Nanobody design against a DUF910 family protein

The target was a DUF910 family protein from Bacilli, possibly a single domain of it. The binding site covered a loop and the helices on either side. All structures and binding effects described here were predicted by computation, and none were measured.

Target sequence: MKTVYDVRQLLKKYGTFVYTGDRIGDIELMEMEIDDLFSYKFIHQDDYTFAKLILRKERTRLSRREEKW

The starting binder was a 125-residue nanobody (VHH): QVQLQESGGGLVQPGGSLRLSCAASGLTFSTYLIGWFRQAPGKEREFVAMILLGDGFTDYADSVKGRFTISRDNGKNTVYLQMDSLKPEDTAVYYCAALRRVSRGGRYLYKIDSWGQGTQVTVSS

Predicted structure:
């Protein structure tokens, strides 16, 4: 598991489809749904850890498009 | 109650075509999507294609883009999967599924509500 696409496939495998029309919104919702899969024991610690890291990294990347300090 | 009935599976040669049908009842078009999934022997079930019944938005797995087309009839509770340029790798049991819109975090997503019984597609020379 290496990409946001892979995280989407994991969610689709368990019957969850995220299409909000907003890239950051999709990422935020996917994080919540990944948390649920882990809490319900559908996915193991390794998949959970990688999915959360991938999504956080992508959210940070998208949020820094207009950086100001 | 949502009920789904697949049809149109069969045996076809590589490069051939099939059209699958999913007859759906008991659902509200504005809040559902229909998805097609497939499962080959010894493999996990995978997403193939989806259509939002309300506005007709579609999406596809990368492995079938350009070859498969999902559609619906206006005013009918039937969704079609047109499968062209079929390959042996497309051999699987194909399932349609109804997904219901669910509110989460102030946004909407879709979750599996119902599955069809499955229809076998075999691509073999």
């Amino acid at each position: 598991m290496k990409t946001v696409y892979d995280v989407r496939q994991l969610l689709k495998k368990y019957g969850t489809f995220v299409y909000t029309g907003d890239r950051i919104g999709d990422i935020e919702l996917m994080e919540m749904e990944i948390d649920d899969l882990f809490s319900y024991k559908f996915i193991h610690q390794d998949d959970y850890t990688f999915a959360k890291l991938i999504l956080r990294k992508e959210r940070t990347r998208l949020s820094r498009r207009e950086e100001k300090w | 109650q949502v009920q789904l009935q697949e049809s149109g599976g069969g045996l076809v040669q590589p490069g051939g075509s099939l059209r699958l049908s999913c007859a759906a009842s008991g659902l509200t078009f504005s809040t559902y999507l229909i998805g097609w999934f497939r499962q080959a022997p010894g493999k996990e079930r995978e997403f193939v294609a989806m259509i939002l019944l309300g506005d007709g938005f579609t999406d596809y797995a990368d492995s079938v883009k350009g070859r498969f087309t999902i559609s619906r009839d206006n005013g009918k509770n039937t969704v079609y999967l047109q499968m062209d340029s079929l390959k042996p790798e497309d051999t699987a049991v194909y399932y349609c599924a109804a997904l219901r819109r669910v509110s989460r975090g102030g946004r909407y997503l879709y979750k599996i509500d119902s599955w069809g019984q499955g229809t076998q597609v075999t691509v073999s020379s």

Numbering runs sequentially along each chain, without an antibody scheme. The target's loop presented G15, T16, F17, V18, Y19 and T20. One helix contributed Y5, K12 and K13, and another G25, L29, M32, E33 and D36. The nanobody's CDR3 ran along the loop and onto the latter helix, CDR2 met Y19, and framework residues F37 and F47 rested against the target's F17.

Each candidate was made from the best design so far, called the template, and compared with it. Changes always refer to nanobody residues.

Candidate 1, L109T in CDR3, was predicted to bind more weakly. The original leucine lay against the target's V18, L29 and E33, bridging loop and helix. With threonine, the complex could not be modelled reliably. A shorter, more polar side chain probably covered this largely hydrophobic patch less well.

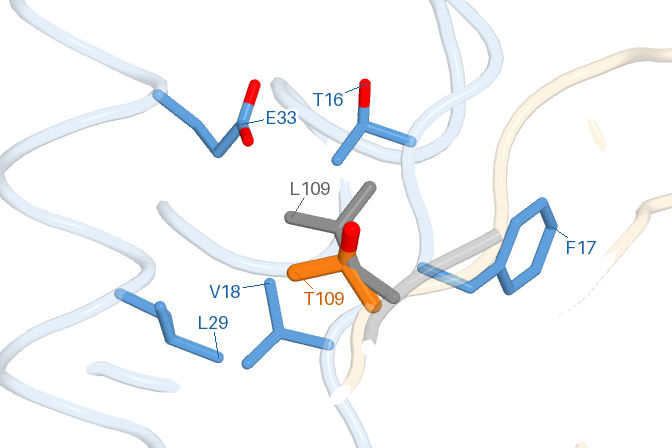
L109T near target V18, L29 and E33, with the old side chain in gray, the new one in orange and target residues in blue. Here and below, any dashes link polar atoms that lie close in one sampled model; the text counts only contacts that most of the models share.

With I112V, also in CDR3, predicted affinity was essentially unchanged, and the template stayed. Both isoleucine and valine touched the target's G15 and made a backbone-to-backbone hydrogen bond with it. That bond needs no particular side chain, which may be why losing a methyl group mattered so little.

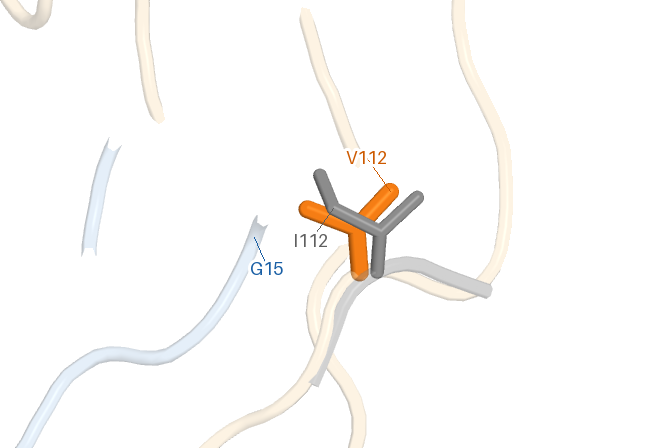
I112V beside target G15.

The CDR2 change D59Y was expected to reduce affinity. Aspartate had hydrogen-bonded to the target's Y19, whereas tyrosine leaned against the target's K12 and hydrogen-bonded there. Elsewhere, the binder's R107 gained contact with L29, but its D62 left Y5 and its K111 lost both its hydrogen bond and its packing with T16. The larger ring may have shifted the nanobody enough to cost more than it gained.

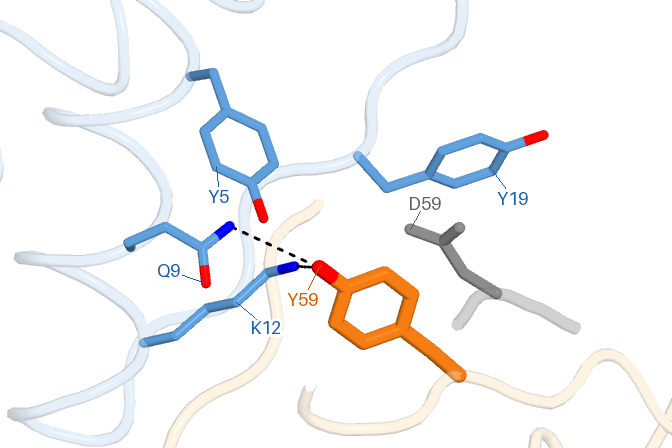
D59Y with target Y5, Q9, K12 and Y19.

For L109W, predicted affinity fell sharply. No dependable binding mode emerged to replace the leucine's contacts with target V18, L29 and E33. Tryptophan is hydrophobic too, so the likely problem was fit: its broad, rigid ring may have been too large for the space between loop and helix.

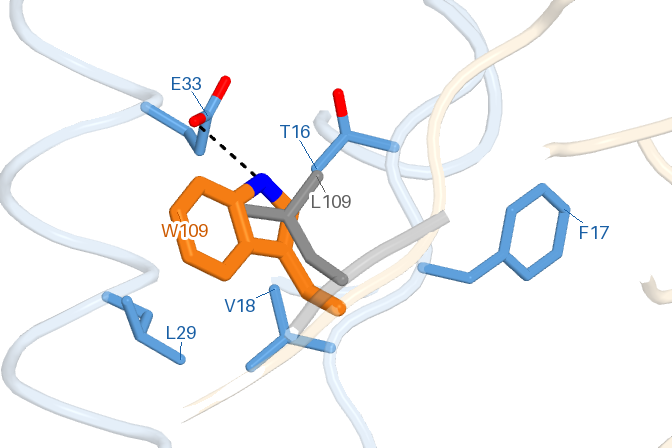
L109W among target T16, F17, V18, L29 and E33.

Candidate 5 carried R104Y in CDR3, and the predicted effect was strongly negative. Arginine had lain along the target's L29, M32 and E33 while forming salt bridges with E33 and D36. The tyrosine variant had no trustworthy placement on the target. An aromatic ring can cover nonpolar surface, but it presumably could not stand in for a positive charge beside two carboxylates.

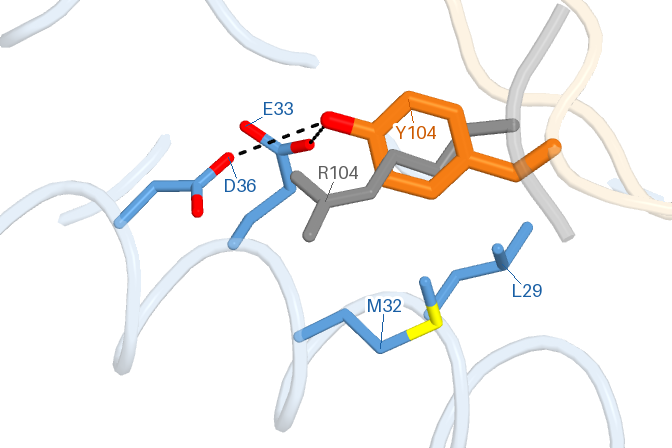
R104Y with target L29, M32, E33 and D36.

The same substitution further along CDR3, R107Y, left predicted affinity about level and was not kept. Tyrosine rested on the target's T20 and G25 just as arginine had. Unlike R104, this arginine had no salt bridge in the template, so its charge appeared to be dispensable.

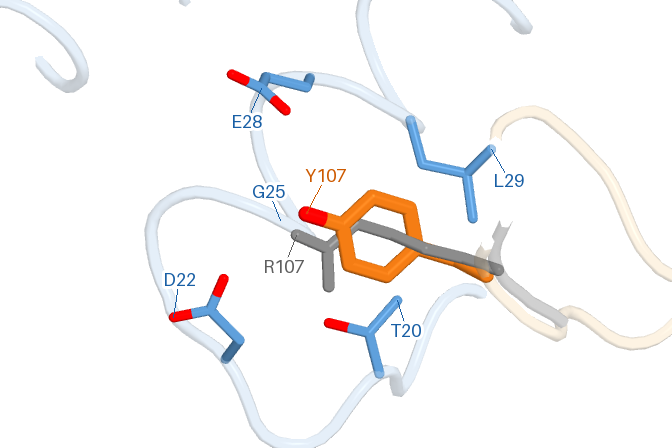
R107Y near target T20, G25 and L29.

S103E+L109R+D113E, all in CDR3, was predicted to bind far more weakly, and its position on the target was uncertain. Neither S103 nor D113 had made a steady target contact, while L109 had occupied the patch formed by target V18, L29 and E33. Placing a charge there was a plausible cause, though this candidate alone could not separate the three changes.

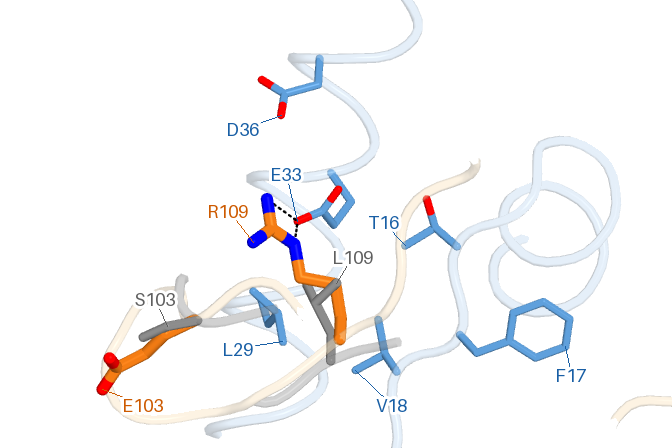
L109R and S103E with target V18, L29, E33 and D36.

Candidate 8 had L109R by itself, and predicted affinity again fell steeply, with no reliable model of the complex. This change was therefore enough to produce a loss like the preceding one. Although the target's E33 offered a possible charge partner, the cost of putting arginine against V18 and L29 seemed to outweigh it.

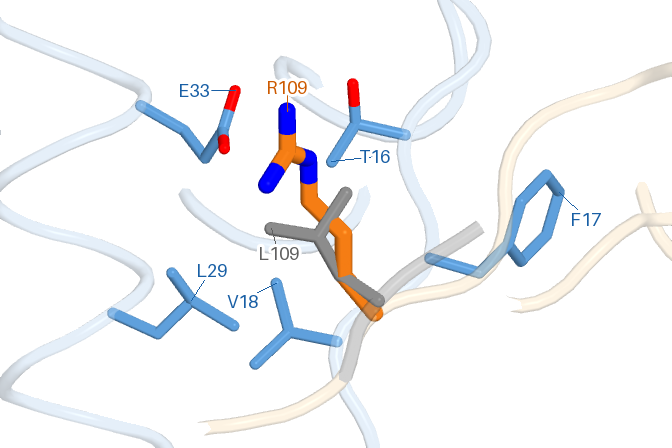
L109R among target T16, F17, V18, L29 and E33.

R104N was expected to reduce affinity greatly. Its binding mode was unresolved, so no new contacts could be assigned. Asparagine is polar but short and neutral, with neither arginine's reach across the target's L29 and M32 nor its charge for E33 and D36. Together with R104Y, this suggested that hydrogen-bonding ability alone was insufficient here.

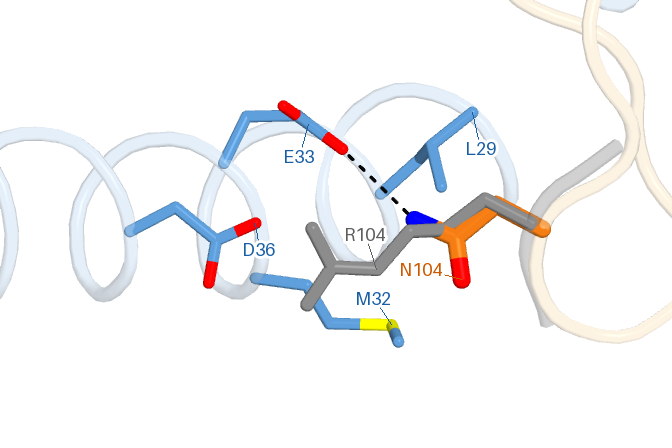
R104N facing target L29, M32, E33 and D36.

With I112W, the nanobody was predicted to bind more weakly. Tryptophan preserved the backbone hydrogen bond and the contact with target G15, and the binder's R107 even gained a contact with L29. The contacts did not explain the loss.

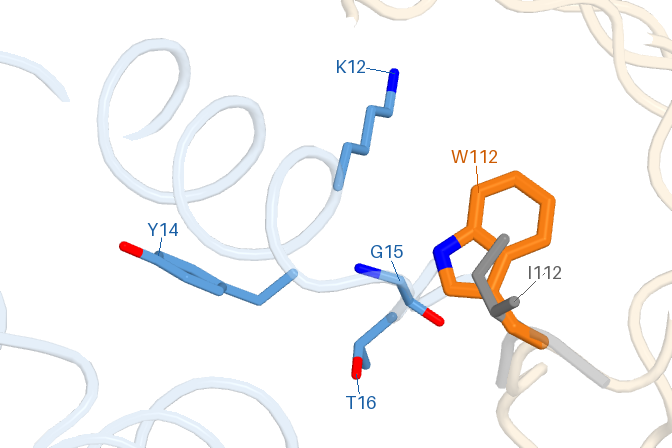
I112W near target K12, Y14, G15 and T16.

Candidate 11 combined M50F+R104E+L109I, and its predicted effect was strongly negative. In the template, M50 of CDR2 had touched the target's Y19, R104 had paired with E33 and D36, and L109 had covered V18 and L29. The variant could not be placed with confidence. Glutamate at 104 would be expected to repel the two acidic residues, making it the leading suspect, but no change was tested separately.

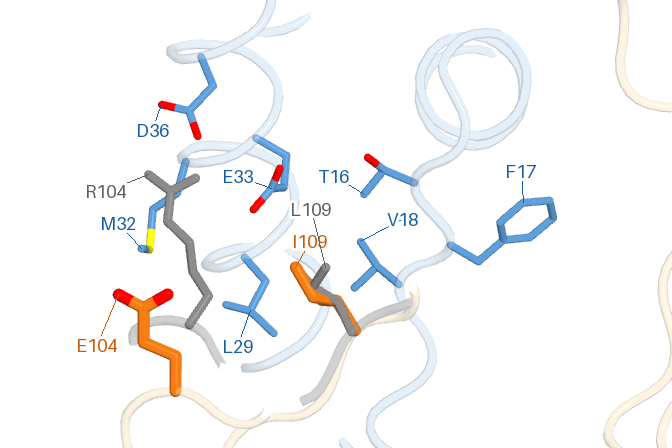
L109I and R104E with target V18, L29, M32, E33 and D36.

Predicted affinity dropped a long way for the CDR3 combination R104S+R107Q+Y108D, which also lacked a credible binding mode. Serine removed the charge that R104 had offered the target's E33 and D36. R107 had rested on T20 and G25, and Y108 had only grazed Y19, T20 and L29. The result fitted the earlier losses at 104, although the other two changes may have contributed.

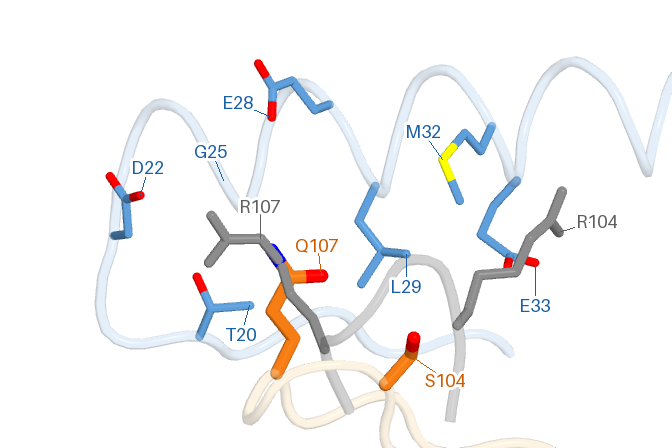
R107Q and R104S with target T20, G25, L29, M32 and E33.

R107S made no appreciable difference to predicted affinity and was not adopted. Serine gave up the arginine's packing against target T20 and G25, and merely brushed T20 and L29. The binder's L109 picked up a contact with T16, while R104 lost its packing against E33 but kept its salt bridges. Since both tyrosine and serine were tolerated, the side chain at 107 appeared to contribute little.

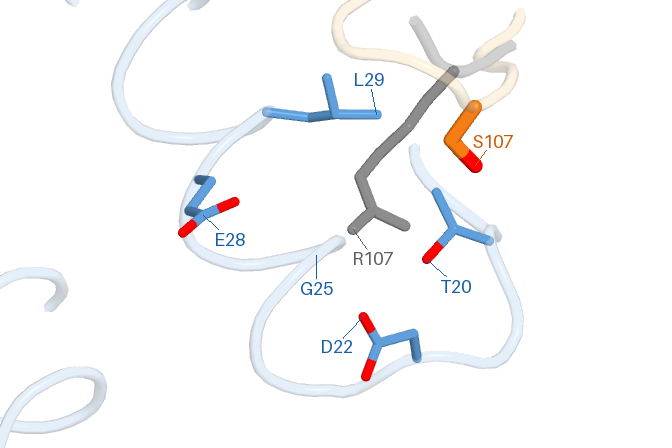
R107S near target T20, G25 and L29.

For candidate 14, M50L+L109I+I112R, predicted affinity rose, and this design became the template. Leucine at 50 touched the target's F17 as well as Y19, where methionine had reached only Y19. Isoleucine at 109 retained the contacts with V18, L29 and E33, and arginine at 112 retained the backbone bond and packing with G15. The binder's D59 also settled against Y19 and its R107 against L29, while R104 lost its packing against E33.

Better enclosure of the target's F17 may have helped, but no single change could be credited. The result did show that position 109 could accept another aliphatic residue of leucine's size, and that 112 could accept a long, charged one.

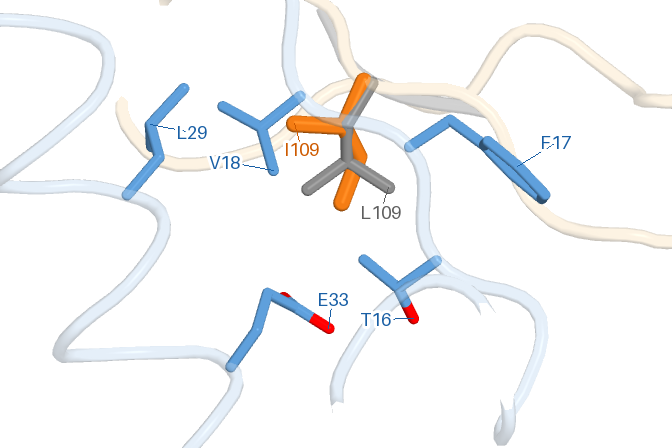
L109I among target T16, F17, V18, L29 and E33.

L52Y in CDR2 was expected to enhance affinity substantially, and it was carried forward into the template. Leucine had scarcely reached the target's Y19, whereas tyrosine packed against it. The surrounding contacts rearranged: the binder's D55 now touched Y19 and hydrogen-bonded to it, while L50 and D59 lost their contacts with it, including the D59 hydrogen bond. The aromatic side chain probably gave Y19 a broader surface to rest on, in a position that suited bonding with D55.

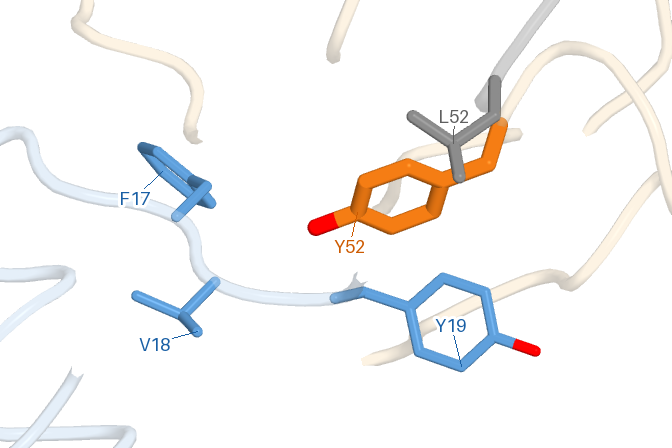
L52Y with target F17, V18 and Y19.

Candidate 16, L99K in CDR3, was predicted to bind much more weakly, and no well-defined complex was obtained. Leucine had joined the binder's F37, F47 and L50 around the target's F17. Lysine would bring a charge into this nonpolar cluster, where giving up its surrounding water was likely to be costly.

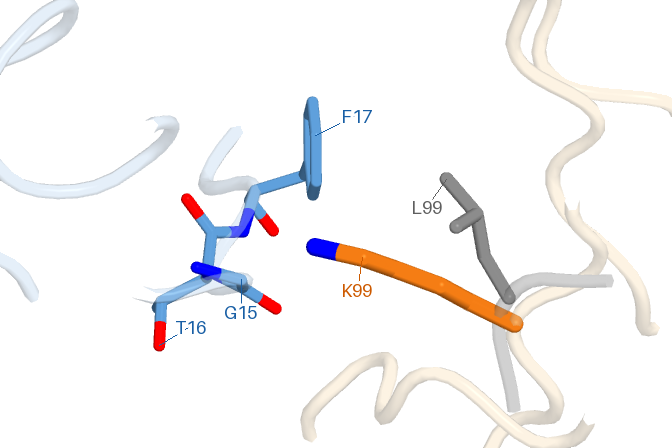
L99K, laid onto the earlier design's pose, with target G15, T16 and F17.

Y110G, also in CDR3, had a large negative predicted effect and left the binding mode in doubt. The tyrosine's contact had been a backbone-to-backbone hydrogen bond with the target's F17, which glycine could in principle still make. The lost ring may have supported the shape of CDR3, or glycine may have made the backbone too flexible to hold that bond.

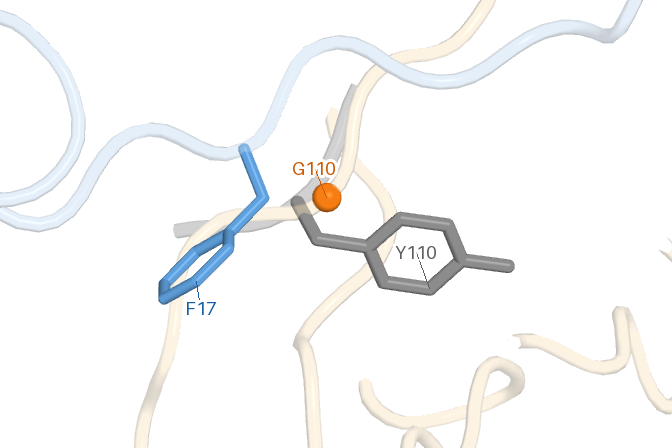
Y110G beside target F17.

With Y52F+F57Q+Y110F, predicted affinity fell markedly. Phenylalanine at 52 still lay against the target's Y19, and phenylalanine at 110 kept the backbone bond to F17. In CDR2, however, F57 had also rested on Y19, and glutamine made no steady contact in its place. The binder's D55 lost both its hydrogen bond and its packing with Y19. A weakened cradle around Y19 was the likeliest explanation, but the loss could not be assigned to any one change.

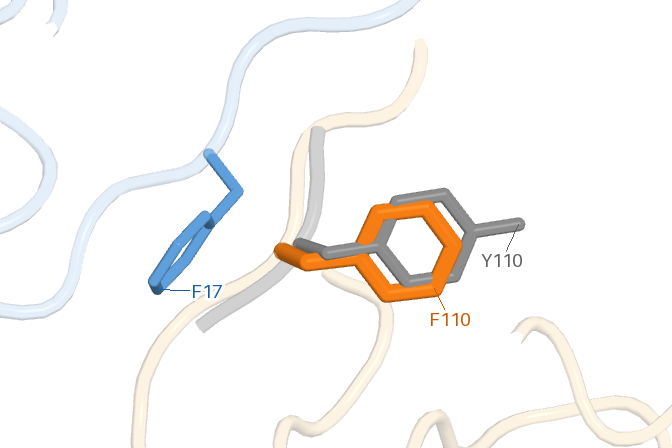
Y110F beside target F17.

The best design overall was candidate 15, which carried M50L+L52Y+L109I+I112R. It was predicted to bind far more tightly than the starting nanobody, and its interface was modelled with confidence.

Final sequence: QVQLQESGGGLVQPGGSLRLSCAASGLTFSTYLIGWFRQAPGKEREFVALIYLGDGFTDYADSVKGRFTISRDNGKNTVYLQMDSLKPEDTAVYYCAALRRVSRGGRYIYKRDSWGQGTQVTVSS

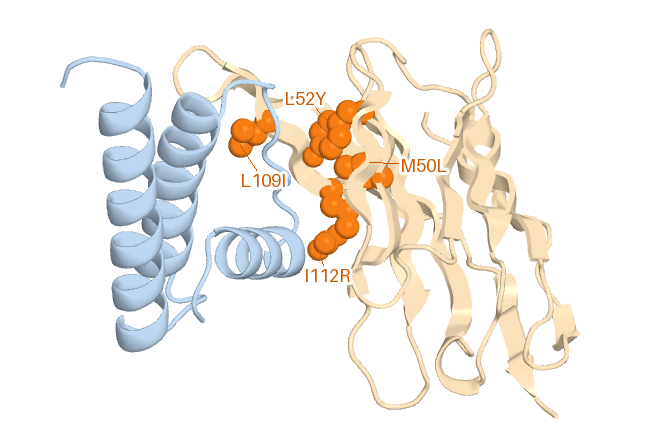
The whole final complex, with the target in pale blue, the binder in pale orange and side chains that differ from the start as orange spheres.

Taken together, the predictions favored a binder that enclosed the target's two aromatic loop residues. F17 was best served by nonpolar neighbors, here F37, F47, L50 and L99. Y19 was held by Y52 and F57 with a hydrogen bond from D55, and tyrosine at 52 gave the only gain traced to a single change. CDR3 secured the loop through backbone bonds from Y110 to F17 and from R112 to G15, with K111 bonding to T16 and pairing with E33.

Against the acidic helix, the predictions favored arginine at 104 for the target's E33 and D36, and leucine or isoleucine at 109 for V18 and L29. Position 107 was permissive, and 112 accepted valine or, in combination, arginine. The changes to avoid were replacing R104, putting a polar, charged or bulky residue at 109, and introducing lysine at 99, glycine at 110, tyrosine at 59 or tryptophan at 112.